# Nanobody design against a Pyrobaculum ArnR1-like winged helix-turn-helix domain-containing protein

Target sequence: MIDVKDLASRITVADVAVLAVLFAYGGELAEGDLLYHVSKLGYDAELRYLWELKLVEFDAGYWRLTRRGVELLEAVDDVMKLFDRAKIRERIKAKK

Starting nanobody (the binder), numbered sequentially along its chain: EVQLVESGGGLVQAGGSLRLSCVASGIDSSNTWIAWYRQPPGNERDWVATIFRTLTAYADSVKGRFTVSRDNAKNTLYLQMNSLEPEDTATYYCWDVQKRIWGQGTLVTVSS

Modelled complex:
């Protein structure tokens, strides 16, 4: 099992966007479609790096989100929800 | 051996609600990664929603109206469809993303 903290320190927001796009389209996309959707979000992604980390796999022209990749995406999503709650508390304190 | 069986389809008036079920057999439901697709008459299958544990995603066309959920005790996934529109008319399929297995589908017809 990959250590989520170590892995999270090694990926970018663009990398997360790739994983999220794959998740939203059922786990796999043709490379052209994947890059198109990621570019529409404003990111330029390096798919080879994600493949090297075993977060995605490539077969017959398709990129596929792996189990490891979706577990990382879930962990990132959980952290972002906690961060949003913390930001709300900080705003309330700052208005005093 | 491993099967997904959809049910709960039928005829419903526009504005109505329907809950679809996807019963999995031969699969450990606690960590399943399932997507719902639909195939409108004469069209290709379109992605609708995906669920993995607590992580969910929805197509823009159904966001706010459809909800995926899971009952692990019954080894069943649900698609709750509210505020149905004629454009939601389709055969709905569940898909096990990892095992790459389709169910047989359940027809939903939304009349105006």
């Amino acid at each position: 099992m990959i250590d989520v903290k170590d892995l999270a320190s090694r990926i970018t927001v663009a990398d997360v966007a790739v994983l999220a796009v794959l998740f939203a389209y059922g786990g796999e996309l043709a490379e052209g479609d994947l890059l198109y959707h990621v570019s529409k979000l404003g990111y330029d992604a390096e798919l080879r790096y994600l493949w090297e980390l075993k977060l995605v796999e490539f077969d017959a022209g398709y990129w596929r989100l792996t189990r490891r990749g979706v577990e990382l995406l879930e962990a990132v999503d959980d952290v972002m929800k906690l961060f949003d709650r913390a930001k709300i508390r900080e705003r309330i304190k700052a208005k005093k | 051996e491993v099967q997904l069986v959809e049910s709960g389809g039928g005829l419903v008036q526009a504005g109505g609600s329907l809950r679809l079920s996807c019963v999995a057999s031969g699969i450990d439901s606690s960590n399943t990664w399932i997507a719902w697709y639909r195939q409108p008459p004469g069209n290709e299958r379109d992605w609708v929603a995906t669920i993995f544990r607590t992580l969910t995603a929805y197509a823009d066309s159904v966001k706010g109206r459809f909800t995926v959920s899971r009952d692990n005790a019954k080894n069943t996934l649900y698609l709750q469809m509210n505020s149905l529109e004629p454009e939601d008319t389709a055969t709905y399929y569940c898909w096990d993303v990892q095992k790459r297995i389709w169910g047989q589908g359940t027809l939903v017809t939304v009349s105006s």

All structures and effects here came from computer prediction, and nothing was measured in a lab.

## CDR2 and CDR1 at the target's helices

The first candidate combined p.Thr50Arg and p.Leu55Asn in CDR2 and was predicted to bind far worse than the starting design. In the parent sequence, Thr50 lay against target Phe23 and hydrogen-bonded to its backbone, while Leu55 nestled among target Phe23, Leu73, Glu74 and Asp77. The candidate could not be placed reliably on the target. A long, charged arginine and a polar asparagine may both have been poor neighbours for the Phe23 ring, but their effects could not be separated.

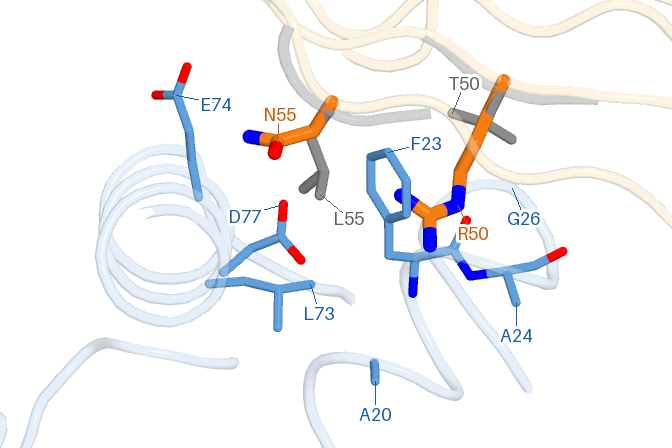
The changes p.Thr50Arg and p.Leu55Asn are laid onto the parent's pose near target Phe23, Leu73, Glu74 and Asp77, with old side chains gray, new ones orange and target residues blue. Throughout, dashed lines are the polar contacts of just the one model drawn; only those that persist from model to model count as bonds in the text.

With p.Leu55Phe alone, predicted affinity was much lower. Phenylalanine preserved the hydrophobic character of the leucine that had touched target Phe23 and Leu73, yet no dependable binding pose emerged. Hydrophobicity was apparently not enough, and a rigid, flat ring may have been the wrong shape for this spot.

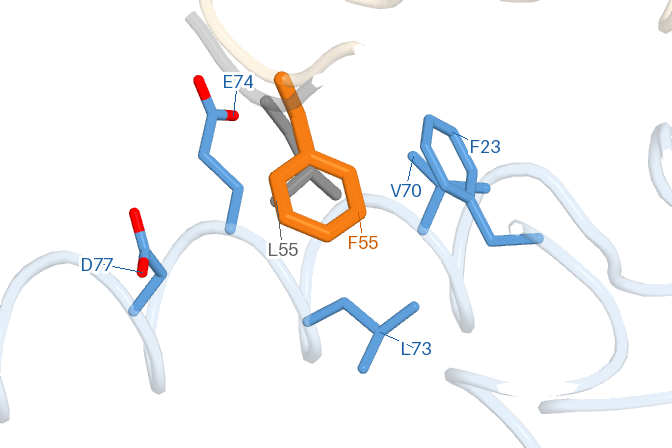
The change p.Leu55Phe is shown with target Phe23, Val70, Leu73, Glu74 and Asp77.

A candidate carrying p.Thr50Trp and p.Ala57Ile was expected to be a much weaker binder. Both original side chains were small and sat against target Phe23, with Ala57 also touching target Ala24. Enlarging them together left the complex uncertain. Crowding around Phe23 was a plausible cause, though it could not be assigned to either change.

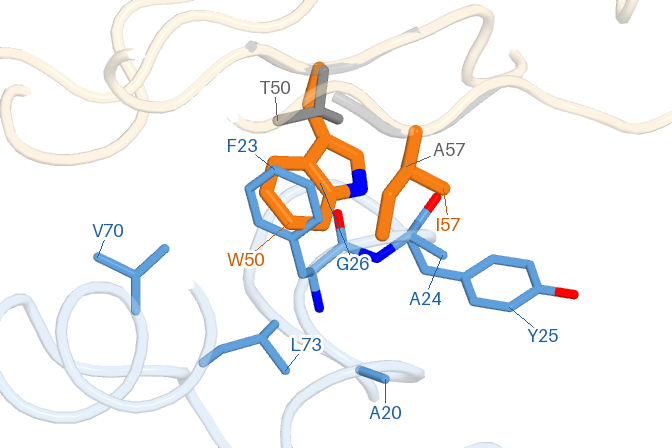
The changes p.Thr50Trp and p.Ala57Ile are superposed on the parent's pose beside target Phe23, Ala24 and Gly26.

In CDR1, p.Asn31Arg had a negative predicted effect. Asn31 had rested against target Arg67 and hydrogen-bonded to it through both side chain and backbone. Arg31 kept only the backbone bond and brought a positive charge close to Arg67, which also lost its close packing with binder Gln98. A neutral hydrogen-bond acceptor probably suited this arginine better than a like charge did.

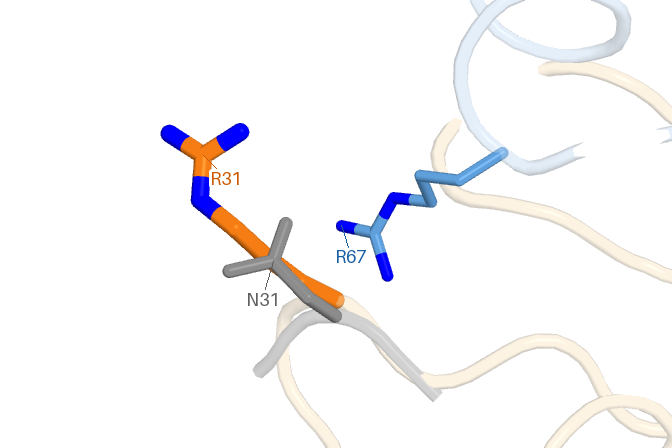
The change p.Asn31Arg is shown next to target Arg67.

Predicted binding was far weaker for p.Leu55Met together with p.Ala57Ile. The parent's Leu55 and Ala57 shared target Phe23 as a partner, and the candidate had no trustworthy pose in which to follow those contacts. Methionine is usually a mild replacement for leucine, but it lacks the branch, and the bulkier isoleucine could equally have been responsible.

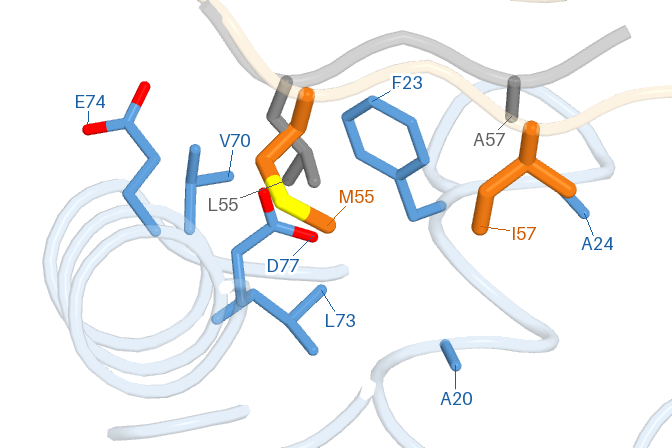
The changes p.Leu55Met and p.Ala57Ile are shown with target Phe23, Ala24, Leu73 and Asp77.

The single change p.Leu55Thr was predicted to bind much worse, and its position on the target was unresolved. Threonine is shorter and more polar than leucine, so it probably could not span the surface from target Phe23 and Leu73 to Glu74 and Asp77.

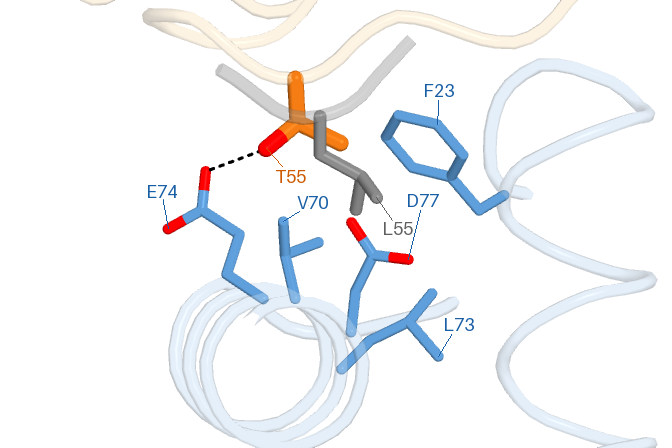
The change p.Leu55Thr is shown among target Phe23, Leu73, Glu74 and Asp77.

For p.Leu55Tyr, the predicted effect was strongly negative. No credible complex showed whether the tyrosine hydroxyl could reach the target's Glu74 or Asp77. Taken with phenylalanine and threonine, this suggested that the site depended on leucine's particular size and shape.

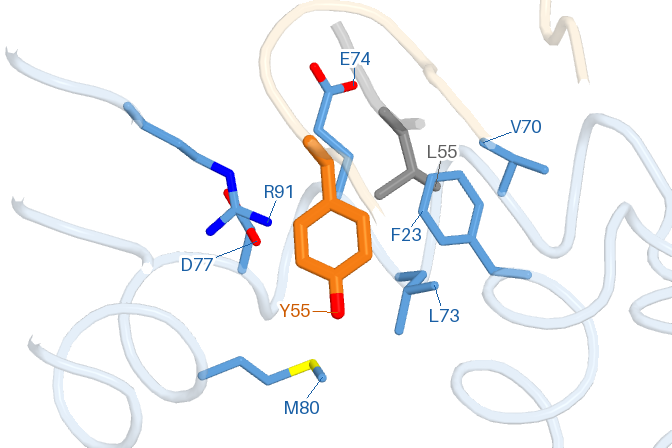
The change p.Leu55Tyr is shown with target Phe23, Leu73, Asp77, Met80 and Arg91.

Pairing p.Asn31Asp with p.Leu55Gln gave a far lower predicted affinity. Aspartate could in principle have turned Asn31's hydrogen bonding with target Arg67 into a salt bridge, but the pose was too uncertain to tell. Putting a polar glutamine against target Phe23 and Leu73 may have accounted for the loss, so the value of Asp31 remained unknown.

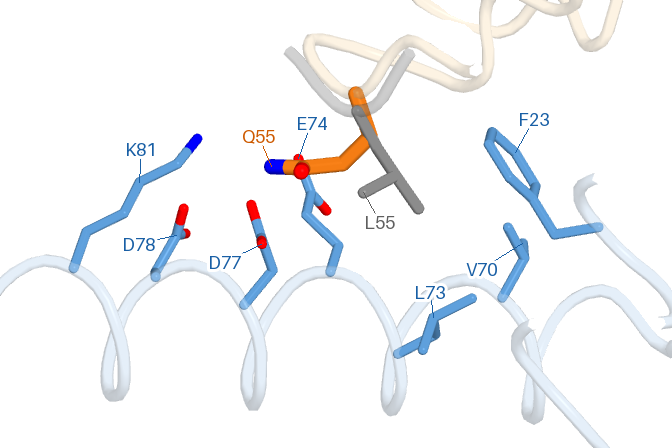
The change p.Leu55Gln is laid onto the parent's pose near target Phe23, Leu73, Glu74 and Asp77.

The CDR2 change p.Thr54Pro left predicted binding about the same. Thr54 had hydrogen-bonded to target Glu74, whereas proline simply leaned against it. Binder Trp33 and Phe52 lost their contact with target Phe23, and Thr50 lost its bond to the Phe23 backbone. These interactions therefore seemed individually dispensable. The starting design remained the parent sequence.

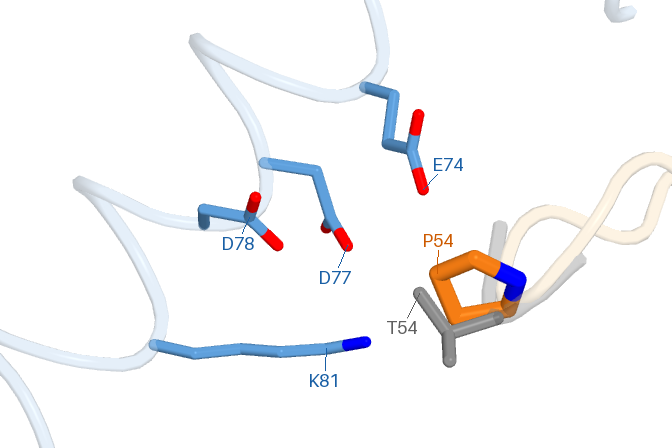
The change p.Thr54Pro is shown beside target Glu74, Asp77, Asp78 and Lys81.

## CDR3 beside Arg67

The candidate with p.Gln98Phe in CDR3 was predicted to bind better and became the parent sequence. Gln98 had both touched and hydrogen-bonded to target Arg67, and Phe98 kept only the packing. Elsewhere, binder Trp33 drew away from target Thr66, Phe52 drew away from Arg67, and Thr50 lost its bond to the Phe23 backbone. An aromatic ring can lie favorably along an arginine side chain, which may have helped, but the contacts alone did not explain the gain.

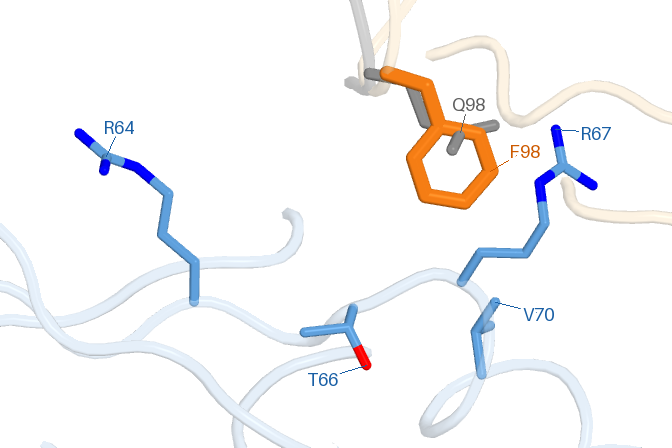
The change p.Gln98Phe is shown with target Arg64, Thr66, Arg67 and Val70.

## CDR2 and the acidic helix face

The combination of p.Thr54Val and p.Leu55Asp was expected to be a far weaker binder than the Phe98 parent. In that parent, Thr54 only grazed target Glu74, Asp78 and Lys81, while Leu55 retained its original neighbours. The candidate lacked a reliable pose. Aspartate would have placed a negative charge beside target Glu74 and Asp77 and removed the hydrophobic contact, making it the likelier cause, although valine was not tested separately.

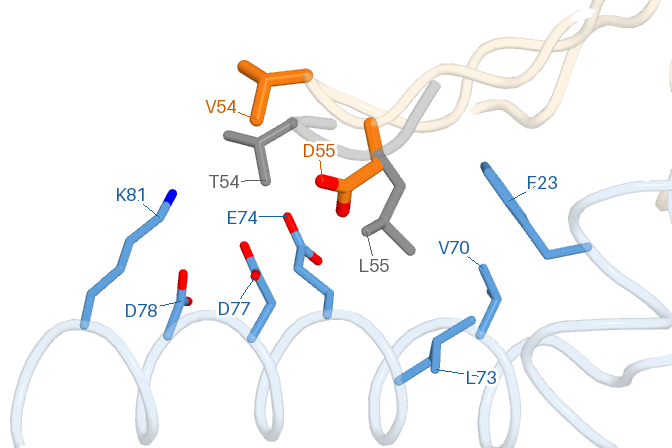
The changes p.Thr54Val and p.Leu55Asp are shown with target Phe23, Glu74, Asp77, Asp78 and Lys81.

Predicted affinity was also much lower when p.Leu55Arg was combined with p.Phe98Val in CDR3. Arginine might have complemented target Glu74 and Asp77, but it replaced the leucine lying against Phe23 and Leu73, while valine removed the ring that lay along target Arg67. No convincing complex was obtained, and either change could have contributed.

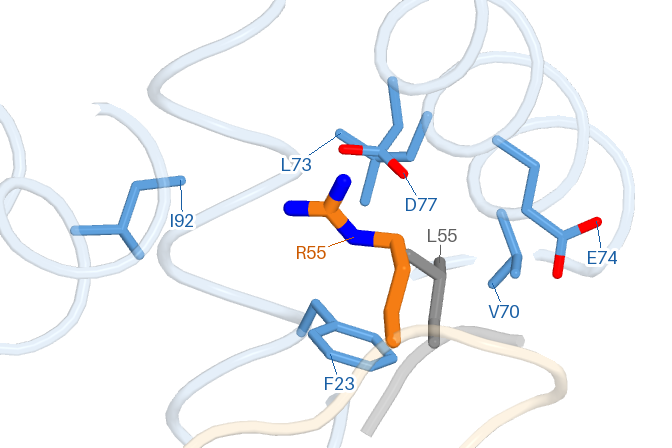
The change p.Leu55Arg is shown near target Phe23, Leu73, Glu74 and Asp77.

With p.Arg53Ile in CDR2, predicted binding was weaker. Arg53 had formed salt bridges with target Glu71 and Glu74, despite sitting near the positive Arg67. Ile53 kept only a packing contact with Glu74. Binder Thr54 gained a hydrogen bond to target Lys81, and Asn31 lost its backbone bond to Arg67. The salt bridges had apparently been worth more than relief from the nearby like charge.

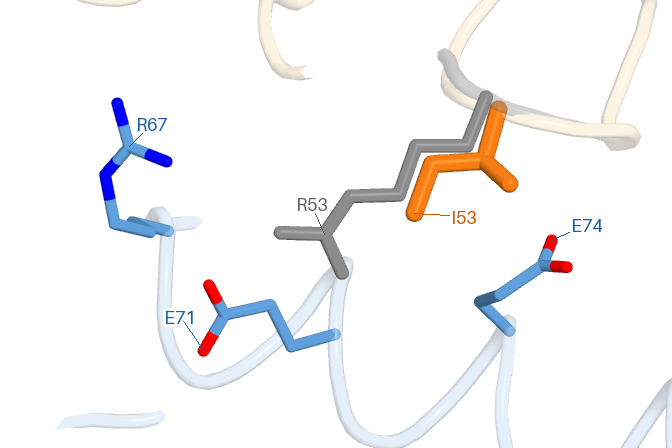
The change p.Arg53Ile is shown with target Arg67, Glu71 and Glu74.

At the same position, p.Arg53Tyr was predicted to bind far worse, with no well-defined arrangement on the target. Tyrosine can donate a hydrogen bond, but like isoleucine it has no positive charge to offer target Glu71 and Glu74. The contacts did not reveal why its predicted loss was the larger one.

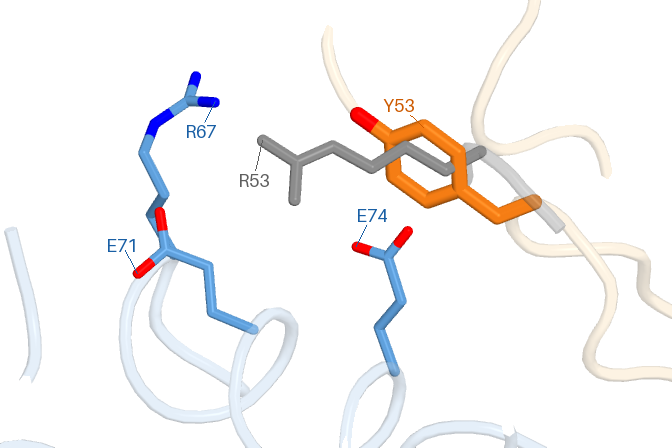
The change p.Arg53Tyr is shown facing target Arg67, Glu71 and Glu74.

## CDR3 at the target's loop and strands

The predicted effect of p.Val97His was positive, and this candidate became the parent sequence, retaining Phe98. Val97 had made no consistent target contact in the previous parent. His97 settled against target Gly27 and Arg64, hydrogen-bonded to Arg64 through its own backbone, and bonded to the backbone of target Leu65. Binder Arg100 also gained a salt bridge with target Glu57 and contact with Arg64. Histidine's longer, polar side chain probably anchored CDR3 at a strand backbone to which valine's side chain could not bond.

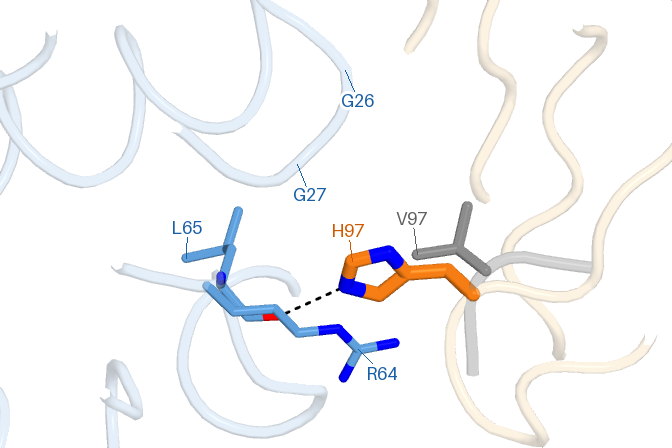
The change p.Val97His is shown with target Gly26, Gly27, Arg64 and Leu65.

Next door, p.Phe98Trp gave a much lower predicted affinity. Tryptophan touched target Arg67 and Val70, just as Phe98 did in this parent, but its neighbours shifted. Binder His97 lost its hydrogen bonds to target Arg64 and Leu65, and Asn31 lost its backbone bond to Arg67. New links from His97 to the target Gly26 backbone and from Arg100 to target Glu28 did not make up for this. The larger ring may have pushed CDR3 off its hold on the strand.

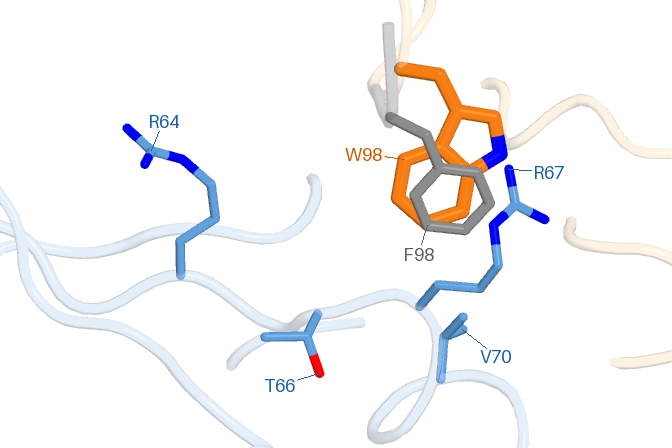
The change p.Phe98Trp is shown with target Arg64, Thr66, Arg67 and Val70.

## CDR1 and CDR2 around Phe23

A candidate with p.Trp33Leu in CDR1 and p.Thr50Leu in CDR2 was expected to be a stronger binder, and both changes were kept. Trp33 had spread across target Phe23, Gly27, Leu65 and Val70, whereas Leu33 only brushed Phe23. Leu50 kept threonine's contact with Phe23 and extended to target Gly26. Binder Phe98 gained contact with target Thr66, while Arg53 no longer lay as closely against Glu71. Shrinking one side chain may have made room for the other to grow, but neither change could be credited alone.

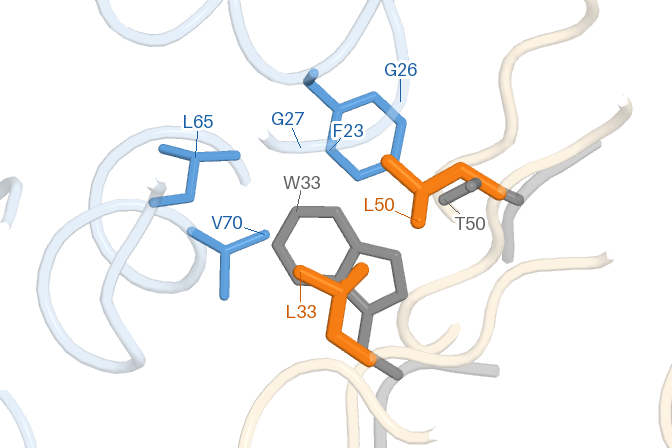
The changes p.Trp33Leu and p.Thr50Leu are shown with target Phe23, Gly26, Gly27, Leu65 and Val70.

## The whole interface

The best design overall carried p.Trp33Leu, p.Thr50Leu, p.Val97His and p.Gln98Phe. It was predicted to bind far better than the starting nanobody, with a confidently modelled interface.

Final sequence: EVQLVESGGGLVQAGGSLRLSCVASGIDSSNTLIAWYRQPPGNERDWVALIFRTLTAYADSVKGRFTVSRDNAKNTLYLQMNSLEPEDTATYYCWDHFKRIWGQGTLVTVSS

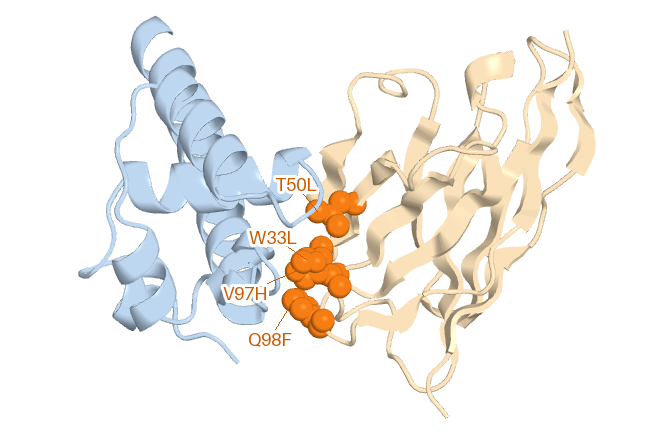
The final complex is shown with the target pale blue, the binder pale orange and the side chains that differ from the start as orange spheres.

The predictions favored closely fitted hydrophobic side chains around target Phe23 and Leu73. Binder Leu55 stood out, since every candidate that replaced it had much weaker predicted binding, including the lone changes to phenylalanine, tyrosine and threonine. Leu50 was favored in partnership with Leu33. Ala57 stayed small, although its replacement was never tested alone. Framework Trp47 covered target Ala24 to Gly26, and Phe52 met target Val70 and Glu71, but neither was varied.

Around that core, the predictions favored a positive Arg53 facing target Glu71 and Glu74, and a hydrogen-bonding Asn31 and a moderately sized aromatic Phe98 at target Arg67. They also favored a polar His97 reaching target Arg64 and the Leu65 backbone, with the unchanged Arg100 pairing with target Glu57 and Asp59. Position 54 tolerated proline. The changes they argued against were replacing Leu55, removing the charge at 53, placing arginine at 31 and enlarging 98 to tryptophan.